# Editing a minibinder against a RidA family protein

The target is a RidA family protein from Alphaproteobacteria.

Target sequence: MSQTAARPSFAPTRSLPLPGGARLVFCSGVTARGSAAEGGPIEAQAEECFARLARALAAEGAGLGDLLKITTFLGDMRHYAGFDAARRRAFAGVETPPASTCVGGALFTSPGCVIEIEGIAVRGALAS

Starting binder sequence: GAGESRLEEIAGHMVLQENLEIGVEYSAEQLDKFKNGSPEEPAEVFAQMREQEEEAALSYLVRKGNLTEAEKEETLRRMR

Computed backbone of the complex, before any changes:
């Protein structure tokens, strides 16, 4: 018996039920590690991070518009403008973008990475 | 409200919060604790920040009427 299915690579998530059938979704931090953007400029790495977050959320049946909060770790706060440019593009179609915490001066396990983004989302209808 | 920001130094790192509806307001006591913690252990400080930010998101849901306080506390227990 052969193992034939390729497993997709997803950023780790954890979700918990909320009353009323919604789910709280925690997205573990993502970087550009292992992508073509690794080792590249901040804007390209941030775009990859948002793409990875979008894929992680999609696995939970959610999208970037369901994020309540993101937390971003930059290796250098001077990269904020480039991160912000990617963020504006990622959330351009989102009516209510998430709250944000951005931390400068972070160190990463991969020397080519300059950004890591994590998030908290709510998927589904909230009880009223 | 929207567009309000807060910039602080925590454990030697600049921290910028934006769209403060779900922001954490760190007390002077908490900031002093973060400043006086070991500078070699910033991961522990950021783990504490993350826990507070997670709790702030649940508190936001309580304010919006989506959770009770008891349900928030139960959810926090399950997250830990």

Every structure and every effect on binding described here is a computed prediction, not a measurement.

## Glutamate 18 to tryptophan and glutamate 54 to tyrosine

The binder's Glu18, in strand 2, forms a salt bridge with target Arg87 and hydrogen bonds with Tyr80 and the Ser100 backbone. Binder Glu54, in helix 2, rests against target Phe26. Making both aromatic is predicted to be strongly destabilizing for binding. The mutant has no reliable bound arrangement; lost charge pairing or added bulk could be responsible.

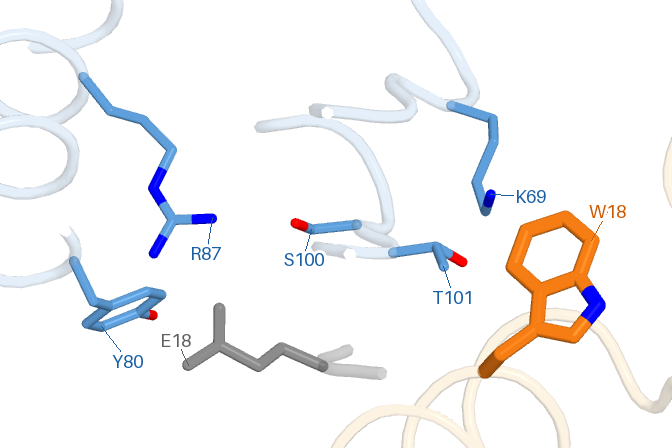
Glutamate 18 to tryptophan, overlaid on the earlier pose, with the old side chain gray, the new one orange and target residues, including Tyr80 and Arg87, blue. Only one of the repeated predictions is pictured each time, with dashes for its possible hydrogen bonds; a bond that most other predictions lack is treated as absent in the text.

## Glutamate 18 to isoleucine and glutamate 71 to lysine

This mutant makes binder Glu18 hydrophobic and reverses the charge of Glu71, a helix 3 residue touching target Pro19. The predicted outcome for engagement of the target is a large loss, with no dependable pose. Both mutants so far remove the salt bridge to target Arg87, which suggests that it matters, although neither isolates it.

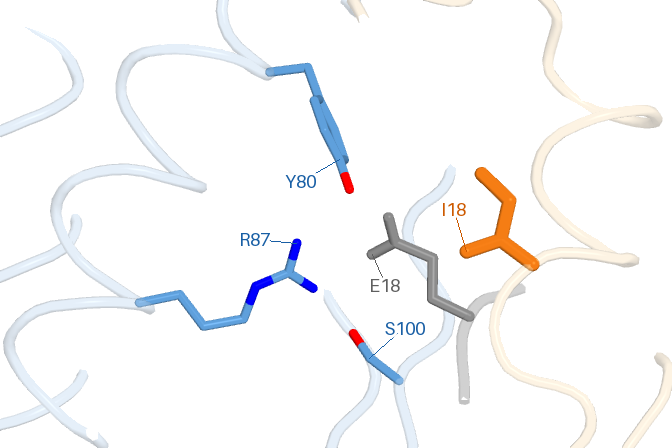
Glutamate 18 to isoleucine beside target Tyr80, Arg87 and Ser100.

## Histidine 13 to alanine and glutamine 17 to alanine

In the binder's strand 2, His13 hydrogen bonds to the backbone of target Gly104 and touches Gly105, while binder Gln17 lies against target Thr101. The double alanine mutant is predicted to bind far worse and cannot be placed with confidence. Alanine offers little surface and favors helices, so the edits may weaken both the contacts and the strand.

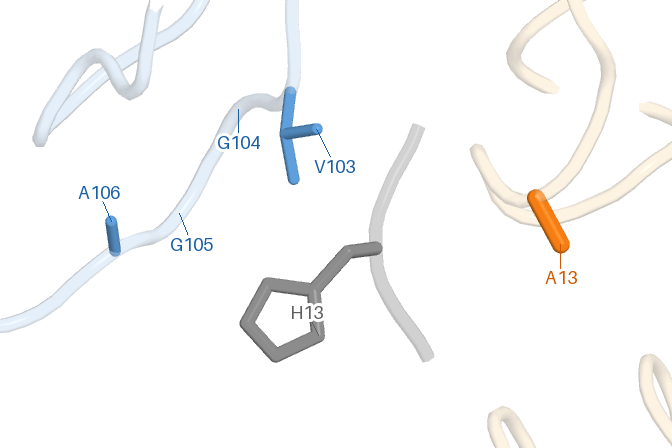
Histidine 13 to alanine, overlaid on the earlier pose near target Gly104 and Gly105.

## Leucine 61 to tyrosine

Binder Leu61, in helix 2, makes a hydrophobic contact with target Val122. The computed verdict on tyrosine is that it greatly destabilizes binding. No convincing complex emerges, perhaps because the long, rigid ring and its hydroxyl fit poorly where leucine sits.

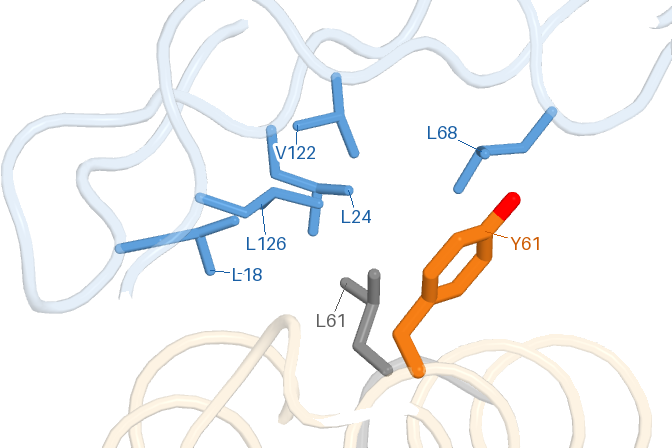
Leucine 61 to tyrosine, overlaid on the earlier pose near target Leu24, Val122 and Leu126.

## Arginine 50 to asparagine

Binder Arg50 reaches from helix 2 to form a salt bridge with target Glu118. The edit to asparagine brings a large predicted loss of engagement, leaving the pose uncertain. A short, neutral amide cannot replace that charge pair, which is the likely cause.

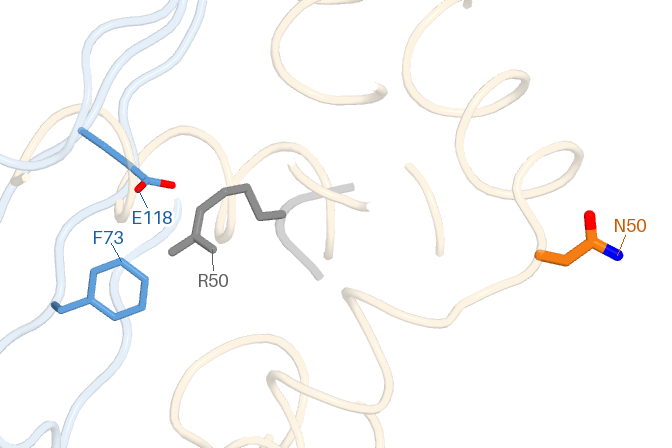
Arginine 50 to asparagine, overlaid on the earlier pose near target Phe73 and Glu118.

## Asparagine 66 to phenylalanine

Asn66, in a binder loop, touches target Leu126 and hydrogen bonds to the Ala127 backbone. The phenylalanine mutant is expected to bind about as well. It keeps the Leu126 contact and loses the hydrogen bond, which may be dispensable or offset by nonpolar packing. The starting design remains the current lead.

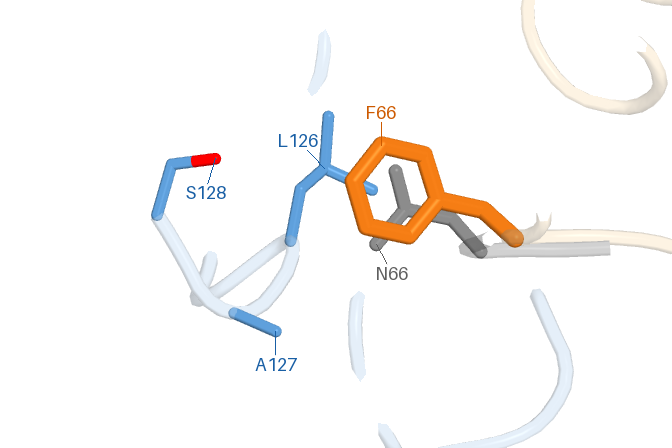
Asparagine 66 to phenylalanine beside target Leu126, Ala127 and Ser128.

## Alanine 57 to valine

Binder Ala57, in helix 2, sits against target Ile120. Valine is predicted to stabilize binding, and this mutant becomes the current lead. Val57 touches target Lys69 as well as Ile120, and binder Glu54 now also reaches Ile120. The two extra methyl groups probably fill space that alanine leaves empty.

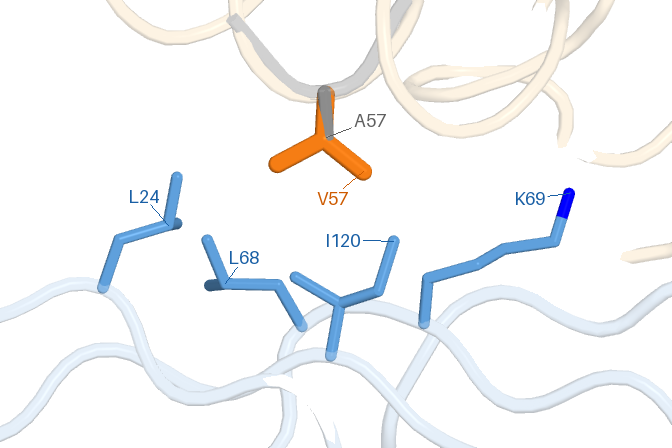
Alanine 57 to valine among target Leu24, Leu68, Lys69 and Ile120.

## Proline 42 to arginine

Binder Pro42, in helix 2, has no persistent contact with the target. The predicted outcome of arginine is essentially no change, so the edit is set aside. Arg42 reaches target Leu107, but binder His13 loses its contact with target Gly105, and binder Glu53 its hydrogen bond to target Thr101. Gains and losses may cancel.

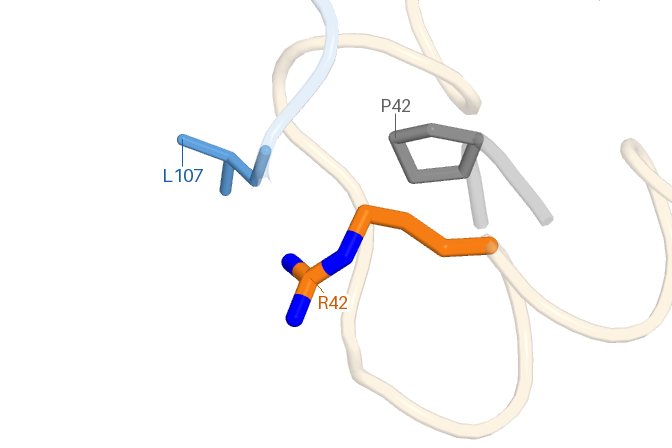
Proline 42 to arginine beside target Leu107.

## Histidine 13 to valine

In the current lead, His13 contacts target Val103 and Gly105 and hydrogen bonds to the Gly104 backbone. The valine mutant is predicted to bind better and is carried forward. Val13 only grazes target Val103 and Gly104, and contacts elsewhere are both gained and lost, so they do not explain the result. Valine's preference for strands may help hold strand 2 in shape.

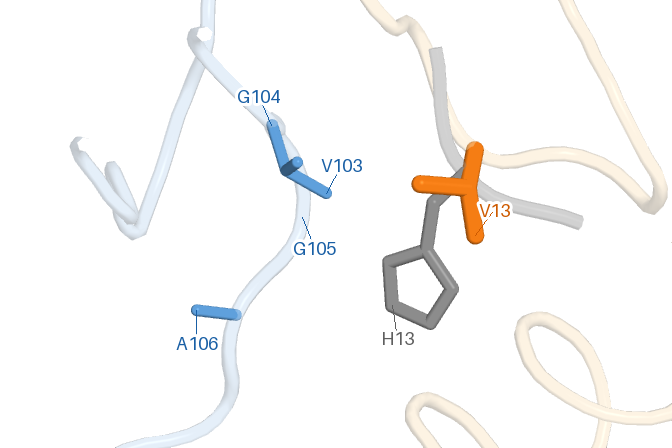
Histidine 13 to valine beside target Val103, Gly104 and Gly105.

## Isoleucine 22 to valine and glycine 65 to isoleucine

Both edits fall in binder loops. Ile22 nestles against target Leu68, Lys69 and Ala99, with a backbone hydrogen bond to Lys69; binder Gly65 merely brushes target Ala127 and Ser128. The pair is computed to be severely destabilizing for binding, and no trustworthy pose results. Trimming the isoleucine may loosen packing, while replacing glycine may strain its loop.

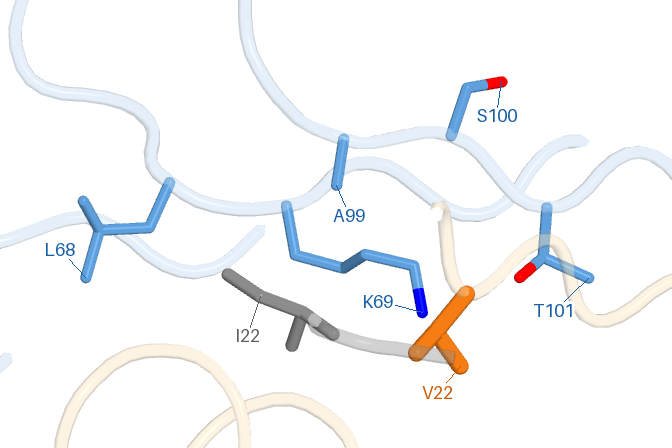
Isoleucine 22 to valine, overlaid on the earlier pose near target Leu68, Lys69 and Ala99.

## Leucine 58 to glycine

Binder Leu58, in helix 2, contacts target Leu24. The predicted outcome of glycine is improved engagement, and the edit joins the current lead. Gly58 makes no lasting target contact, but binder Leu61 gains one with target Leu126. Glycine usually costs both packing and helix stability; here, removing the side chain may let the helix settle more favorably.

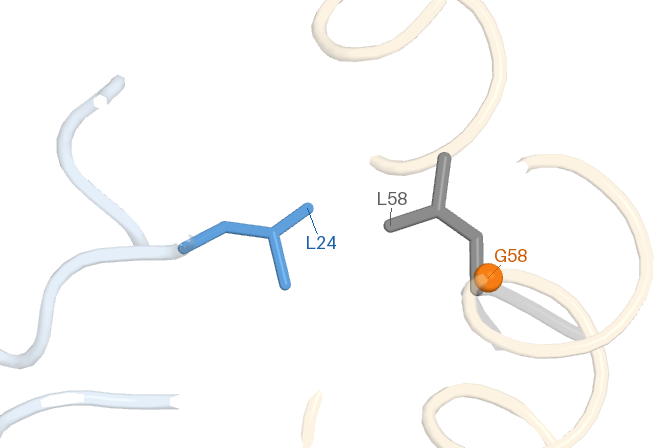
Leucine 58 to glycine beside target Leu24.

## Arginine 78 to asparagine

Binder Arg78, in helix 3, lies against target Leu16. With asparagine, the modelled interface binds much as before, and the current lead stands. Asn78 still touches that leucine, suggesting that the contact needs neither arginine's length nor its charge.

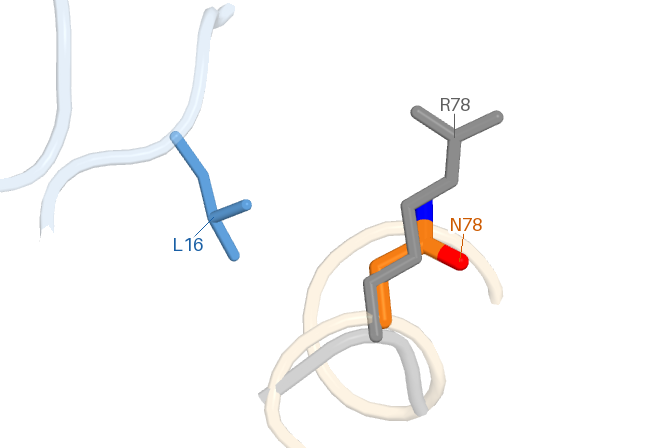
Arginine 78 to asparagine beside target Leu16.

## Arginine 78 to isoleucine

The same binder arginine, next to target Leu16, now becomes hydrophobic. The predicted verdict is neutral for binding, so arginine stays. Isoleucine also preserves the contact, and the similar results for three unlike side chains imply a tolerant position.

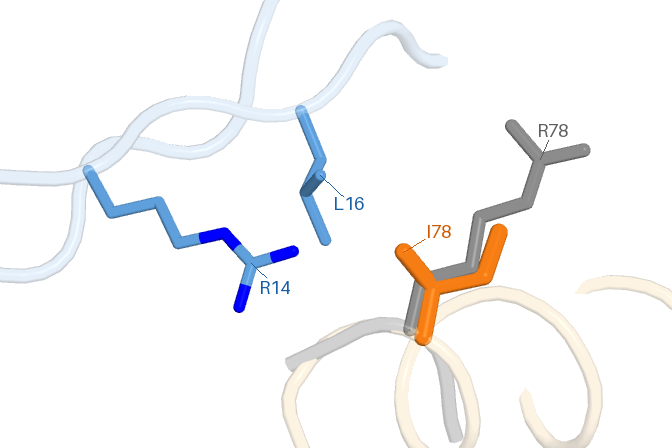
Arginine 78 to isoleucine beside target Arg14 and Leu16.

## Valine 13 to asparagine

Binder Val13 lightly touches target Val103 and Gly104. The computed outcome of asparagine is a large loss of engagement. Asn13 skims target Gly104 and Gly105. Elsewhere, binder Ile22 loses its hydrogen bond to target Lys69, and binder Tyr26 and Phe34 part from target Thr101 and Gly105, respectively. Asparagine favors strands less than histidine or valine does, consistent with this position supporting the strand's shape.

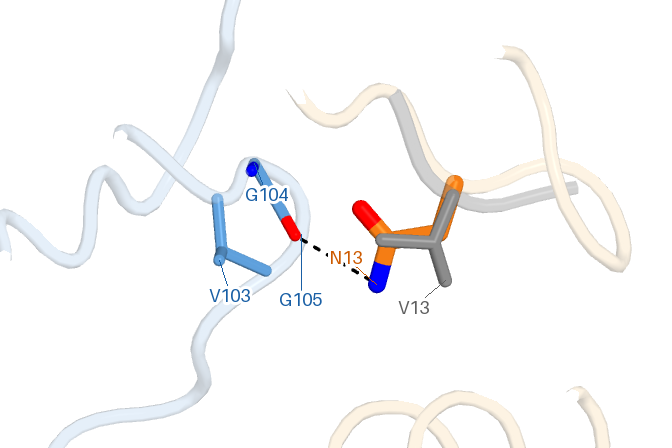
Valine 13 to asparagine beside target Val103, Gly104 and Gly105.

## Leucine 76 to valine

Binder Leu76, in helix 3, makes no consistent target contact. The valine mutant is predicted to bind far worse than the current lead. Val76 also stays off the target, yet binder Tyr26, Phe34 and Met49 lose their respective contacts with target Thr101, Gly105 and Val103. Leucine may support the binder's own fold and thereby position distant residues.

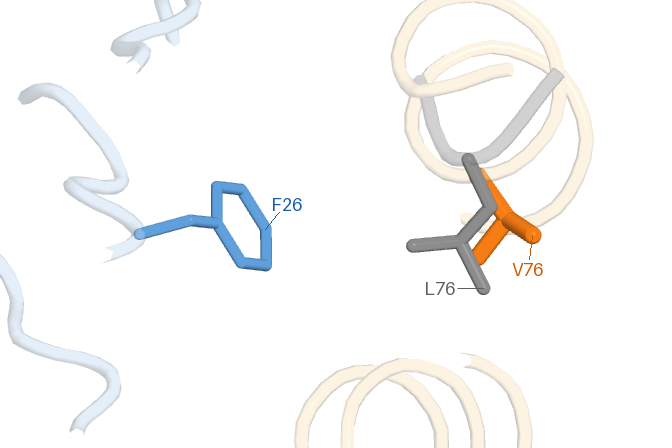
Leucine 76 to valine, shown with target Phe26.

## Glutamine 17 to methionine and isoleucine 22 to valine

Binder Gln17 both touches and hydrogen bonds to target Thr101, while binder Ile22 meets target Leu68, Lys69 and Ala99. Together, the edits are predicted to destabilize binding sharply, leaving no well-defined complex. Both mutants containing Val22 fare badly, but each has a second edit; here, losing glutamine's hydrogen bond could also be responsible.

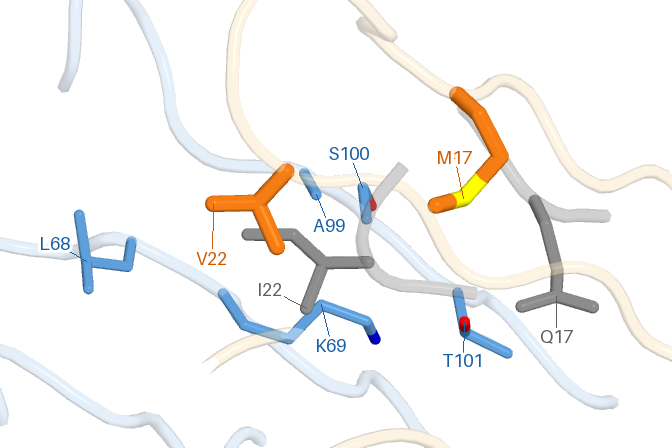
Isoleucine 22 to valine and glutamine 17 to methionine near target Leu68, Lys69, Ala99 and Thr101.

## Valine 57 to tryptophan

Binder Val57 fits against target Lys69 and Ile120. Tryptophan produces a large predicted loss of engagement, so valine stays. The mutant finds no reliable placement. Since valine outperforms both alanine and tryptophan, the space probably accommodates a small branched group but not a double ring.

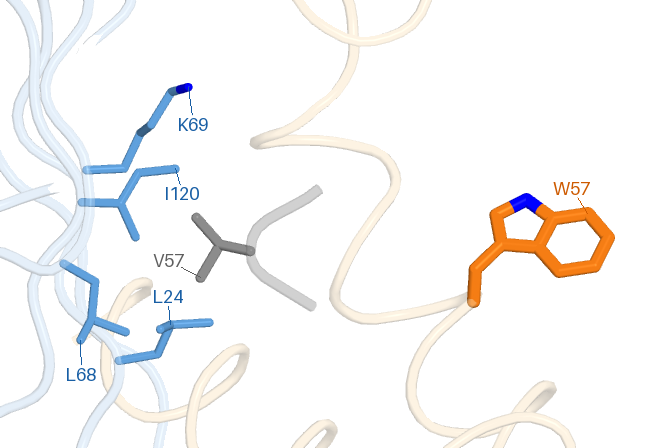
Valine 57 to tryptophan, overlaid on the earlier pose near target Lys69 and Ile120.

## Phenylalanine 46 to arginine

In the current lead, Phe46 of helix 2 leans on target Phe73. The arginine mutant is predicted to bind better and becomes the current lead. Arg46 retains that contact and adds a salt bridge to target Glu116. Arginine likely suits this mixed surface because it can lie against a ring while offering its charge to a nearby acid.

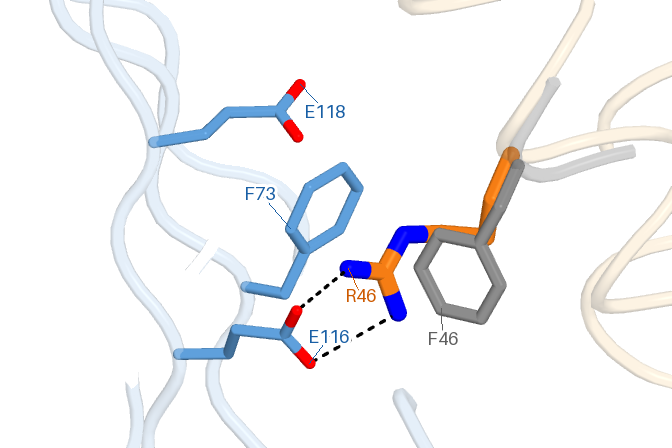
Phenylalanine 46 to arginine beside target Phe73, Glu116 and Glu118.

## Proline 42 to arginine and glutamate 54 to alanine

In the binder's helix 2, Pro42 has no regular target partner, while Glu54 touches target Phe26 and Ile120. The pair of edits is predicted to stabilize binding, and both are kept. Arg42 meets target Leu107, Ala54 keeps only the Phe26 contact, and binder Arg46 gains a salt bridge to target Glu118.

Removing a negative charge and adding a positive one may suit the target's acidic patch. Arg42 alone is neutral in an earlier lead, but the background differs, so neither edit can take sole credit.

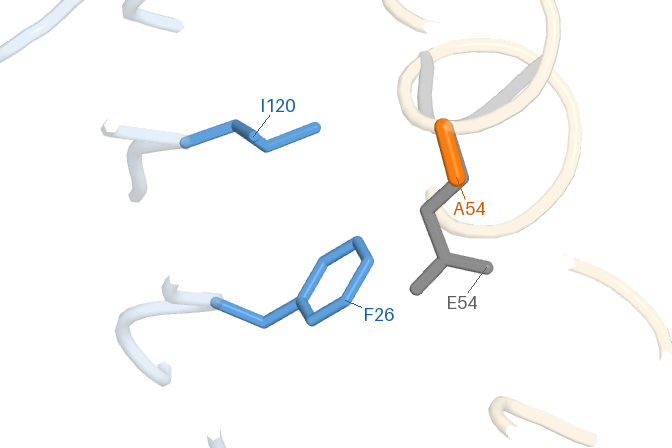
Glutamate 54 to alanine beside target Phe26 and Ile120.

## The resulting design

This last mutant is the best overall and is predicted to bind far better than the start. It carries histidine 13 to valine, proline 42 to arginine, phenylalanine 46 to arginine, glutamate 54 to alanine, alanine 57 to valine and leucine 58 to glycine.

Final binder sequence: GAGESRLEEIAGVMVLQENLEIGVEYSAEQLDKFKNGSPEERAEVRAQMREQEAEAVGSYLVRKGNLTEAEKEETLRRMR

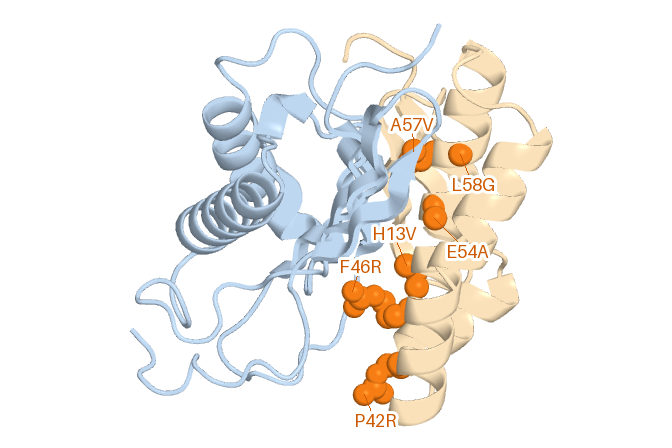
The final complex, with the target pale blue, the binder pale orange and side chains that differ from the start as orange spheres.

## What this target wants from a binder

The predictions favor a binder strand that pairs with the target's, joining the backbones of binder Met14, Leu16 and Glu18 to target Gly104, Cys102 and Ser100. The favored strand has valine at 13, glutamine at 17 to hydrogen bond with target Thr101, and glutamate at 18 to meet target Tyr80 and Arg87.

Along helix 2, they favor arginine at 46, facing target Glu116 and Glu118, and retaining arginine at 50. Toward the target's hydrophobic surface, modest size is preferred: valine at 57, glycine at 58 and leucine at 61. Alanine at 54 is favored in combination with arginine at 42. Binder Ile22 and Phe34 supply further nonpolar contacts, while positions 66 and 78 tolerate the replacements tried.

The predictions argue against large aromatics at binder positions 57 and 61, asparagine at 13 or 50, and shortening Leu76 to valine, even though it lies outside the interface. Edits at 17, 18 and 22 also look risky, although that evidence comes only from double mutants.